Redesigning a minibinder against a cysteine protease

The target is a cysteine protease: MNKCNKVFQDSFGKKGTCVTACIASLLQIDFNEVPRFIDLVEGIEPYQEKANEFYRLIFGFLNDNGYAMARYHYGNKDEYLPFHSDENFFYIVCGTSKRGNDHAVIYNNGFPYHDPHGDDGFVSDPFVAEVIYKVSE

The starting binder is: MQELVRRLAFVNRKFQKKYSAGYKKGGPFMEEFFSAEFGPEPNELIFSIIDDIPEDIRKDLEEIFEEFGLLDKVEYVKR

Modelled complex:
Amino acid sequence: MNKCNKVFQDSFGKKGTCVTACIASLLQIDFNEVPRFIDLVEGIEPYQEKANEFYRLIFGFLNDNGYAMARYHYGNKDEYLPFHSDENFFYIVCGTSKRGNDHAVIYNNGFPYHDPHGDDGFVSDPFVAEVIYKVSE
Amino acid sequence: MQELVRRLAFVNRKFQKKYSAGYKKGGPFMEEFFSAEFGPEPNELIFSIIDDIPEDIRKDLEEIFEEFGLLDKVEYVKR
Repeated sequence: MNKCNKVFQDSFGKKGTCVTACIASLLQIDFNEVPRFIDLVEGIEPYQEKANEFYRLIFGFLNDNGYAMARYHYGNKDEYLPFHSDENFFYIVCGTSKRGNDHAVIYNNGFPYHDPHGDDGFVSDPFVAEVIYKVSE
Repeated sequence: MQELVRRLAFVNRKFQKKYSAGYKKGGPFMEEFFSAEFGPEPNELIFSIIDDIPEDIRKDLEEIFEEFGLLDKVEYVKR
């Protein structure tokens, strides 16, 4: 995405809405227009099934609204390399928050841009970048 | 870089719509057949295609990789 509106999460910890806030920020829509994916998967076990349903709901929402998403893994590197371009290039990066839980934030051209938590702690040990594009038509 | 990434996202969307159907649990993810990982150089991507990938998806990916001169950067993996 070439634009980003800074949308903040409204729930924290185990029920943190960081992904909902990141998607709202990239799509430039209100927080309440994006499903609360973390709430929709509450109670699903084991964790792998919960994670699978979480992403199925995200892909479903994006596809239904005319967006495409792909995921790019950081691998097992001592140092990750920035994912950047000559233009604005906003994308989601998932990693570990300073609180020790998985967290999603927004990068622009390989640099931290928006932390939906609001404390600008961002993430360490990034494991995936998630890139969204609007489908032309 | 952005055009490559954009093209790959559109292939992922095609896969999700045709094979995963987004609305039903248990559908496969494209990552079961294709992965992209950051390489050691800036903006470098390393790709893997699993041999049982749907033929139309494999052809779409190979067309993109040929256009960007990346066919020799793709690892083909037997499931």

All structures and binding effects described here are computed predictions, not experimental measurements.

Trial 1 makes R13Y in the binder's first helix, where Arg13 hydrogen-bonds to the backbone of target Asn63 and Tyr67 and rests against Ala68 and Val135. What is your call: keep, cut, or indifferent?

Prediction: Keep; modelled binding improves, and R13Y enters the baseline. Tyr13 gives up the hydrogen bonds but lies against target Asn63, Ala68 and Val135. An aromatic ring probably covers this partly nonpolar patch better than a flexible, charged side chain.

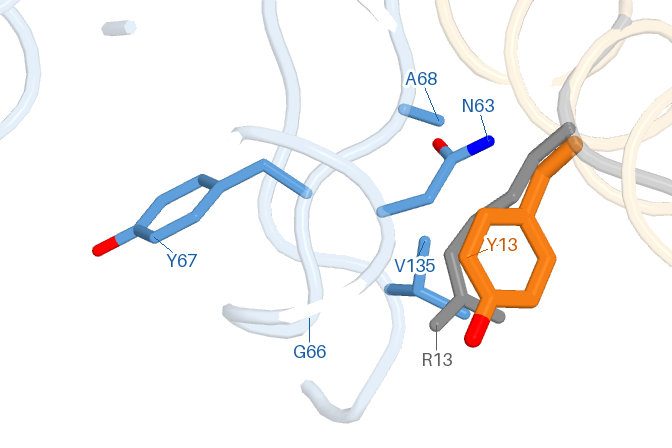
R13Y near target Asn63, Ala68 and Val135, with the old side chain gray, the new one orange and target residues blue. Dashes in these pictures mark polar contacts in a single prediction; the discussion ignores those that don't recur across predictions.

Trial 2 makes G39Y at a binder loop glycine with no lasting target contact. Does it bring stronger binding than the baseline?

Prediction: No, computed binding weakens. Tyr39 reaches target Gly75, but neighbouring binder Phe38 loses touch with target Phe83. The loop may need glycine's flexibility to seat that neighbour.

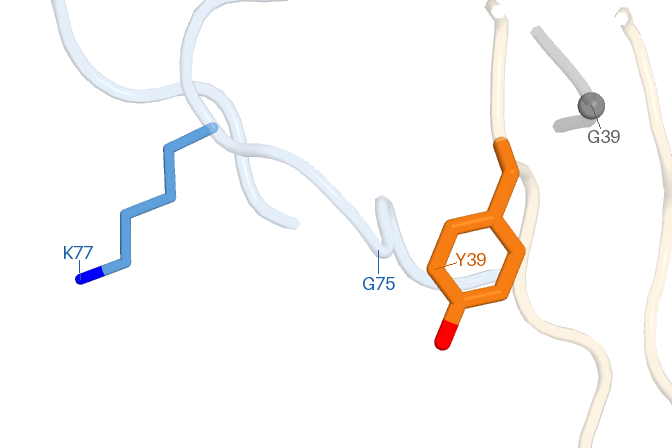
G39Y with target Gly75 and Lys77.

Trial 3 makes E31I in a binder loop, where Glu31 forms a salt bridge with target Arg71 and a hydrogen bond with His73. How would you characterise the impact on the bound state?

Prediction: The modelled complex is greatly destabilised. Ile31 touches target Tyr55, Phe59 and Arg71, while binder Glu32 takes over the polar interactions. Neither appears to replace a carboxylate at position 31 itself.

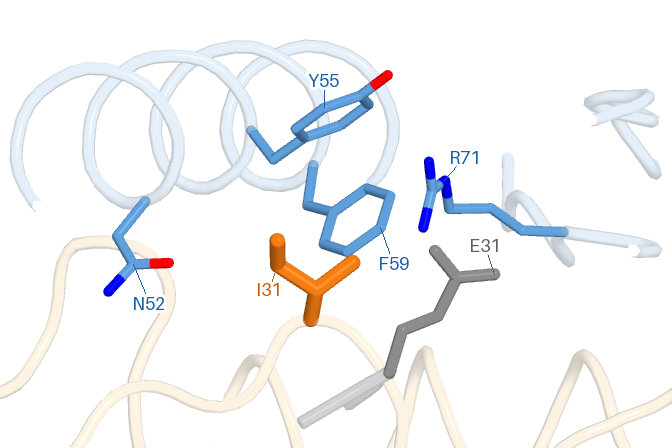
E31I with target Tyr55, Phe59 and Arg71, the old binder overlaid on the new pose.

Trial 4 makes Q2E in the binder's first helix. Gln2 hydrogen-bonds to target Ser85, leans on Phe89 and shares a backbone hydrogen bond with Tyr133. Is a colleague right to expect poorer binding than the baseline?

Prediction: Yes, predicted binding is poorer. Glu2 retains target Phe89 and Tyr133 but loses Ser85. Unlike glutamine's amide, a carboxylate cannot donate a hydrogen bond, and nearby target Glu87 may repel it.

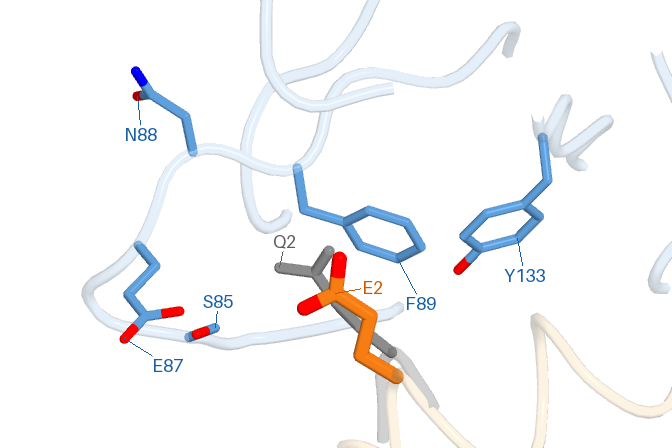
Q2E with target Ser85, Glu87, Phe89 and Tyr133.

Trial 5 makes M1F at the binder's amino terminus, where Met1 rests on target Phe83. Would you keep it, cut it, or be indifferent?

Prediction: Cut; computed binding worsens sharply. Phe1 still meets target Phe83, while binder Asn43 loses its hydrogen bond to that residue's backbone. These modest changes do not explain so large a penalty.

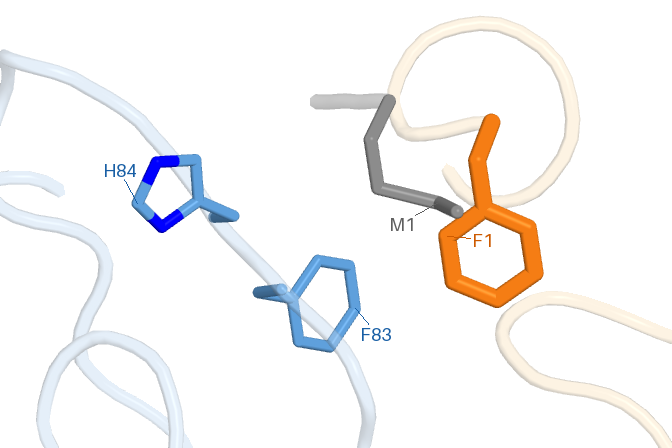
M1F with target Phe83 and His84.

Trial 6 makes N12S in the binder's first helix, where Asn12 hydrogen-bonds to the backbone of target Met69. Does serine strengthen binding over the baseline?

Prediction: No, binding is expected to weaken. Ser12 preserves the bond, though binder Asn43 stops resting on target Phe83. The shorter side chain may fill the space less well.

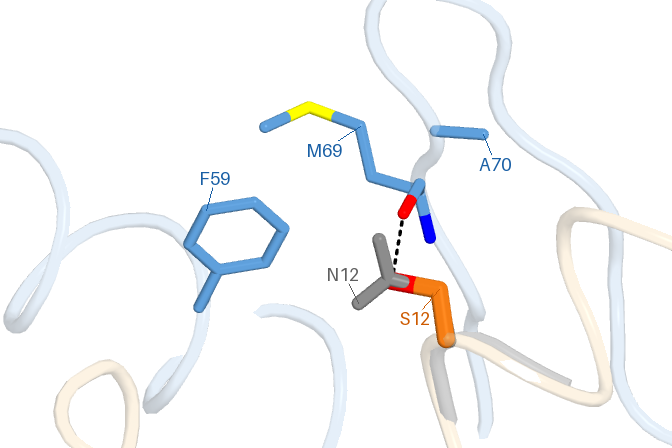
N12S with target Phe59, Met69 and Ala70.

Trial 7 makes G39S, returning to the binder loop glycine that has no consistent target partner. What happens to the bound state?

Prediction: It is strongly destabilised in the model. Ser39 finds no partner either, the binder shifts position, and its Gln2 loses the hydrogen bond to target Ser85. Since both small and large replacements hurt, the loop probably favors a backbone shape that glycine adopts most easily.

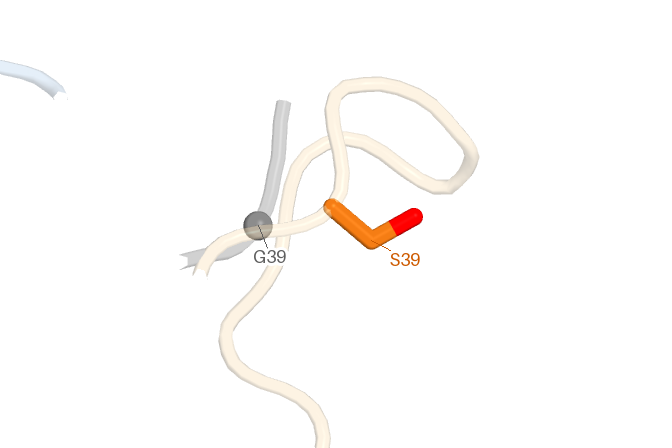
G39S with the old binder overlaid on the new pose and no target residue near enough to draw.

Trial 8 makes K17D in the binder's first helix, where Lys17 only grazes target Asn63 and Asp64. A colleague expects weaker binding than the baseline; do you agree?

Prediction: Your colleague is right; modelled binding falls. Asp17 makes no persistent contact, and binder Tyr23 parts from target Gly60. A negative charge near target Asp64 is probably unfavorable even without direct contact.

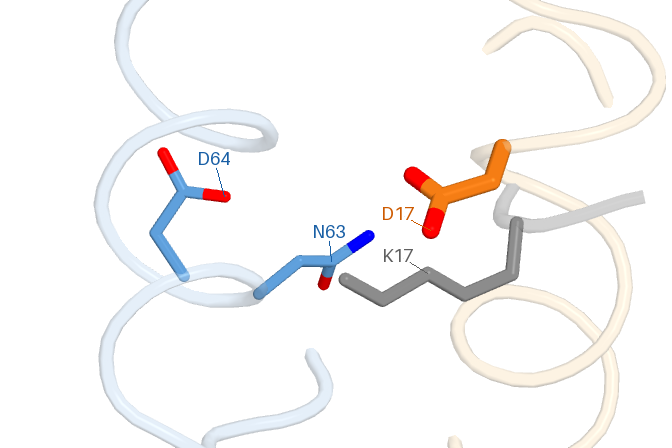
K17D with target Asn63 and Asp64.

Trial 9 makes N12V, replacing the binder asparagine that bonds to the backbone of target Met69. Keep, cut, or indifferent?

Prediction: Indifferent; computed binding is about level, and the baseline retains Asn12. Val12 trades the hydrogen bond for contact with target Phe59. Nonpolar packing may offset the loss, an option serine lacks.

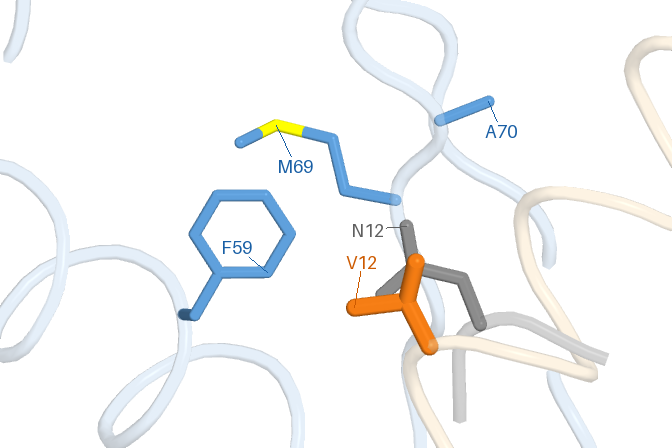
N12V with target Phe59, Met69 and Ala70.

Trial 10 makes F38Y in the binder's first strand. Phe38 nestles among target Tyr72, Tyr74, Pro82, Phe83 and Ala129, and pairs backbone to backbone with His73. Does the added hydroxyl improve binding?

Prediction: No, predicted binding is far weaker. Tyr38 hydrogen-bonds to the backbone of target Tyr80 and touches Tyr74, Leu81 and Pro82, but loses Tyr72, Phe83, Ala129 and the His73 pairing. The hydroxyl seems to displace the ring from a largely nonpolar pocket.

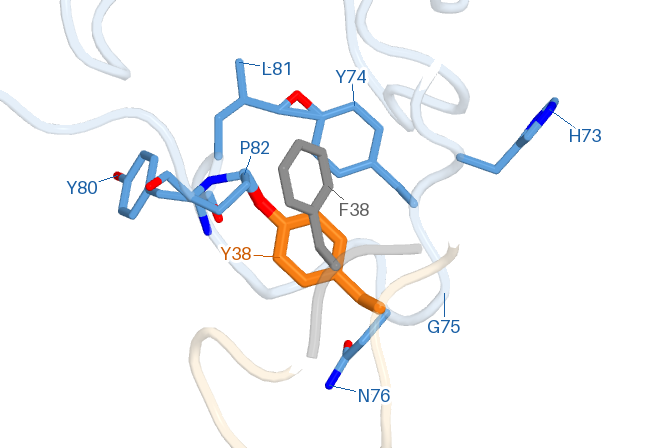
F38Y with target His73, Tyr74, Tyr80, Leu81 and Pro82.

Trial 11 makes L45F in the binder's second strand, where Leu45 lies against target Tyr72. How does the bound state respond?

Prediction: The computed complex is stabilised, and the baseline becomes R13Y+L45F. Phe45 contacts both target Tyr72 and Phe83, while binder Met1 gains target Phe89. The larger ring plausibly spans aromatic residues that leucine cannot bridge.

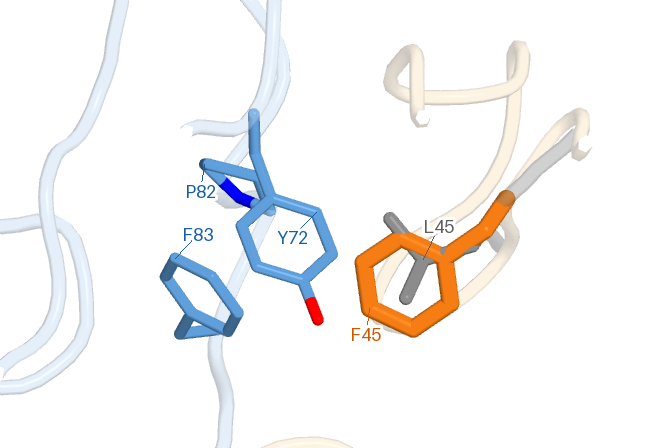
L45F with target Tyr72, Pro82 and Phe83.

Trial 12 makes A9S in the binder's first helix, where Ala9 brushes target Ala68, Ala70 and Tyr133. Is it true, as a colleague suspects, that this variant binds more poorly?

Prediction: No, modelled binding is comparable, and the baseline keeps Ala9. Ser9 skims the same target residues plus Val131. Either small side chain apparently fits.

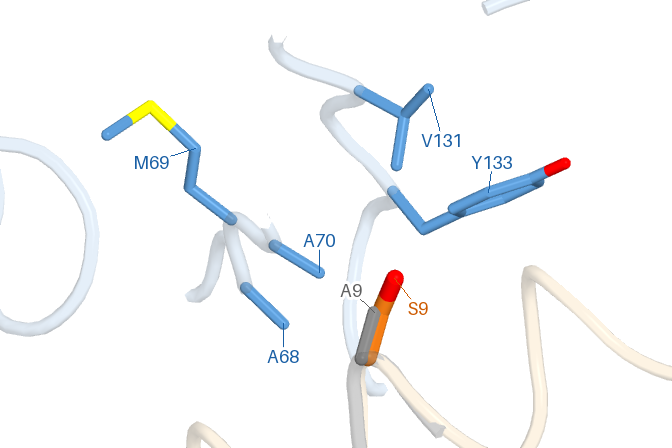
A9S with target Ala68, Ala70, Val131 and Tyr133.

Trial 13 makes P40R in a binder loop, where Pro40 has only glancing contact with target Lys77. Is this one to keep, to cut, or to shrug at?

Prediction: Cut; expected binding drops steeply. Arg40 meets target Asn76, but binder Asn12 loses its bond to target Met69. Proline may hold the loop in shape, and a positive charge near target Lys77 could add to the cost.

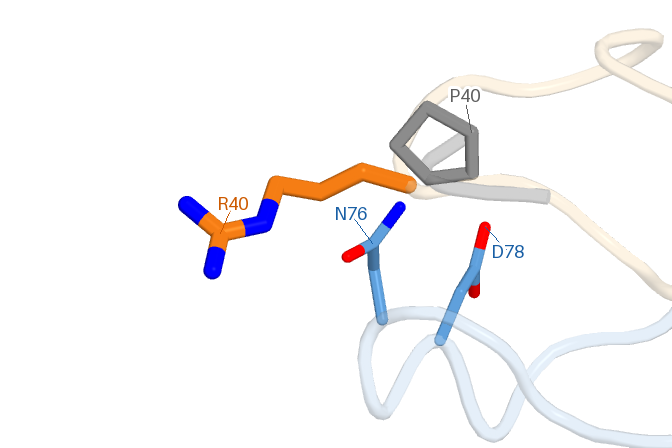
P40R with target Asn76 and Asp78, the old binder overlaid on the new pose.

Trial 14 makes A36D in the binder's first strand, where Ala36 sits against target Tyr72 and pairs its backbone with that of His73. Does stronger binding result?

Prediction: No, computed binding weakens greatly. Asp36 hydrogen-bonds to the backbone and side chain of target His73, but its strand pairing and Tyr72 contact disappear, and the binder moves. The carboxylate probably competes with the pairing that aligns the two proteins.

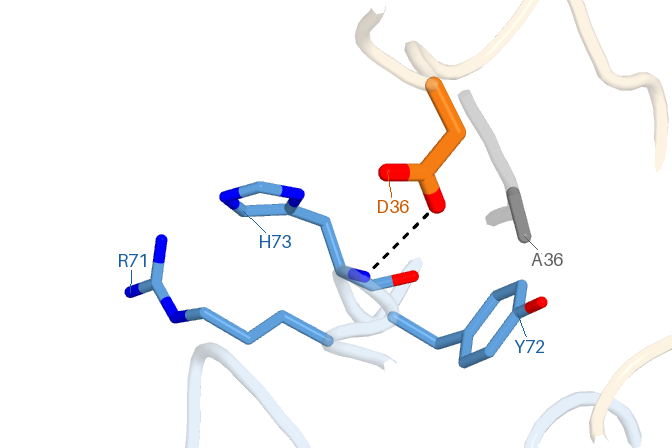
A36D with target Arg71, Tyr72 and His73.

Trial 15 makes Q16M in the binder's first helix, where Gln16 leans on target Phe59. How would you describe the effect on the bound state?

Prediction: It is stabilised in the model, and Q16M joins the baseline. Met16 touches the same target residue, so no new partner explains the gain. Methionine's nonpolar thioether likely suits the ring better than an amide does.

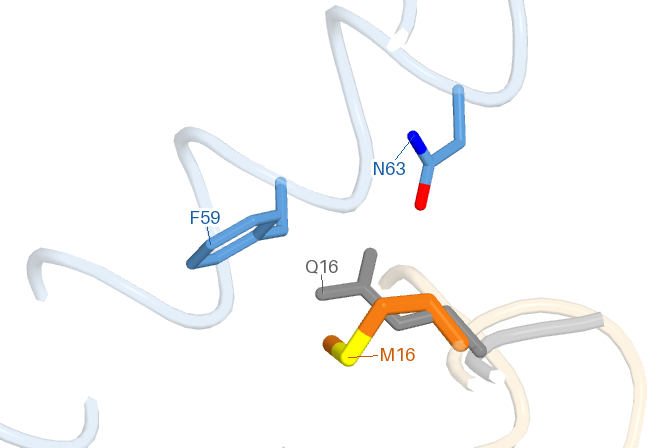
Q16M with target Phe59 and Asn63.

Trial 16 makes N12S on the R13Y+Q16M+L45F baseline, where binder Asn12 still bonds to the backbone of target Met69. A colleague anticipates poorer binding; what is your opinion?

Prediction: Your colleague is right, and this time predicted binding is far poorer. Ser12 again keeps the bond, and binder Glu37 gains contact with target His73. Serine may again be too small, though the contacts do not explain the larger penalty.

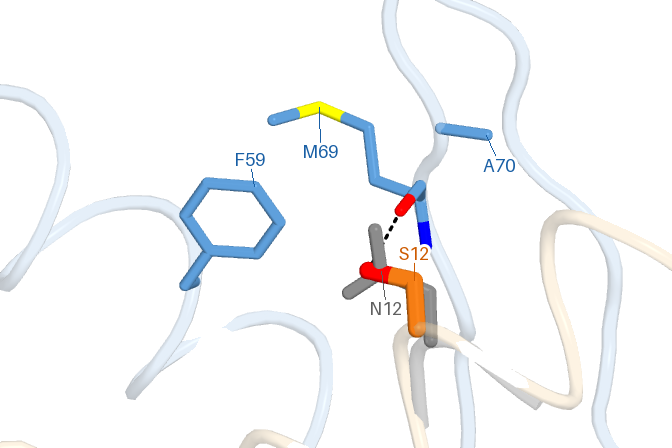
N12S with target Phe59, Met69 and Ala70.

The best design overall is R13Y+Q16M+L45F, with a confidently modelled interface and far better predicted binding than the start.

Its sequence is: MQELVRRLAFVNYKFMKKYSAGYKKGGPFMEEFFSAEFGPEPNEFIFSIIDDIPEDIRKDLEEIFEEFGLLDKVEYVKR

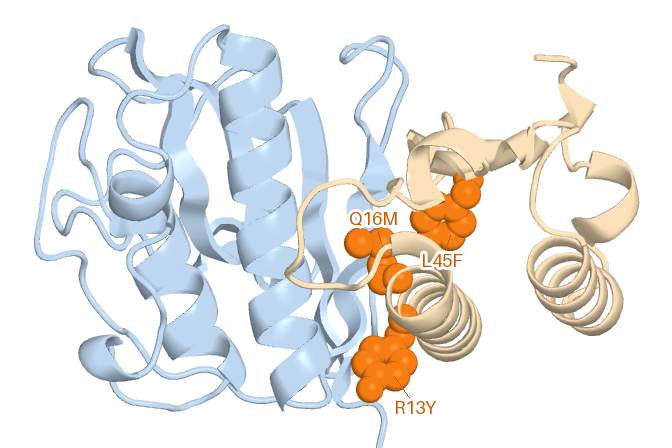
The final complex, with the target pale blue, the binder pale orange and the side chains that differ from the start as orange spheres.

Against this target, the predictions favor nonpolar and aromatic packing: binder Tyr13 over target Ala68 and Val135, binder Met16 on target Phe59, and binder Phe38 and Phe45 against target Tyr72 and Phe83. Binder Val5 and Phe29 also pack broadly, though no trial tests them.

They also favor preserving the polar anchors. Binder Ala36 and Phe38 pair with the backbone of target His73, binder Glu31 supplies a negative charge for target Arg71, and binder Gln2 offers a neutral amide to target Ser85. Binder Lys17 forms a salt bridge with target Asp64 in the final model. Elsewhere in the binder, position 12 tolerates asparagine or valine, position 9 alanine or serine, and position 1 fares better with methionine than phenylalanine.

The binder changes the predictions disfavor are acids at positions 2, 17 and 36, serine at 12, isoleucine at 31, a hydroxyl on Phe38, and the tested replacements of Gly39 and Pro40, which seem to matter despite scarcely meeting the target.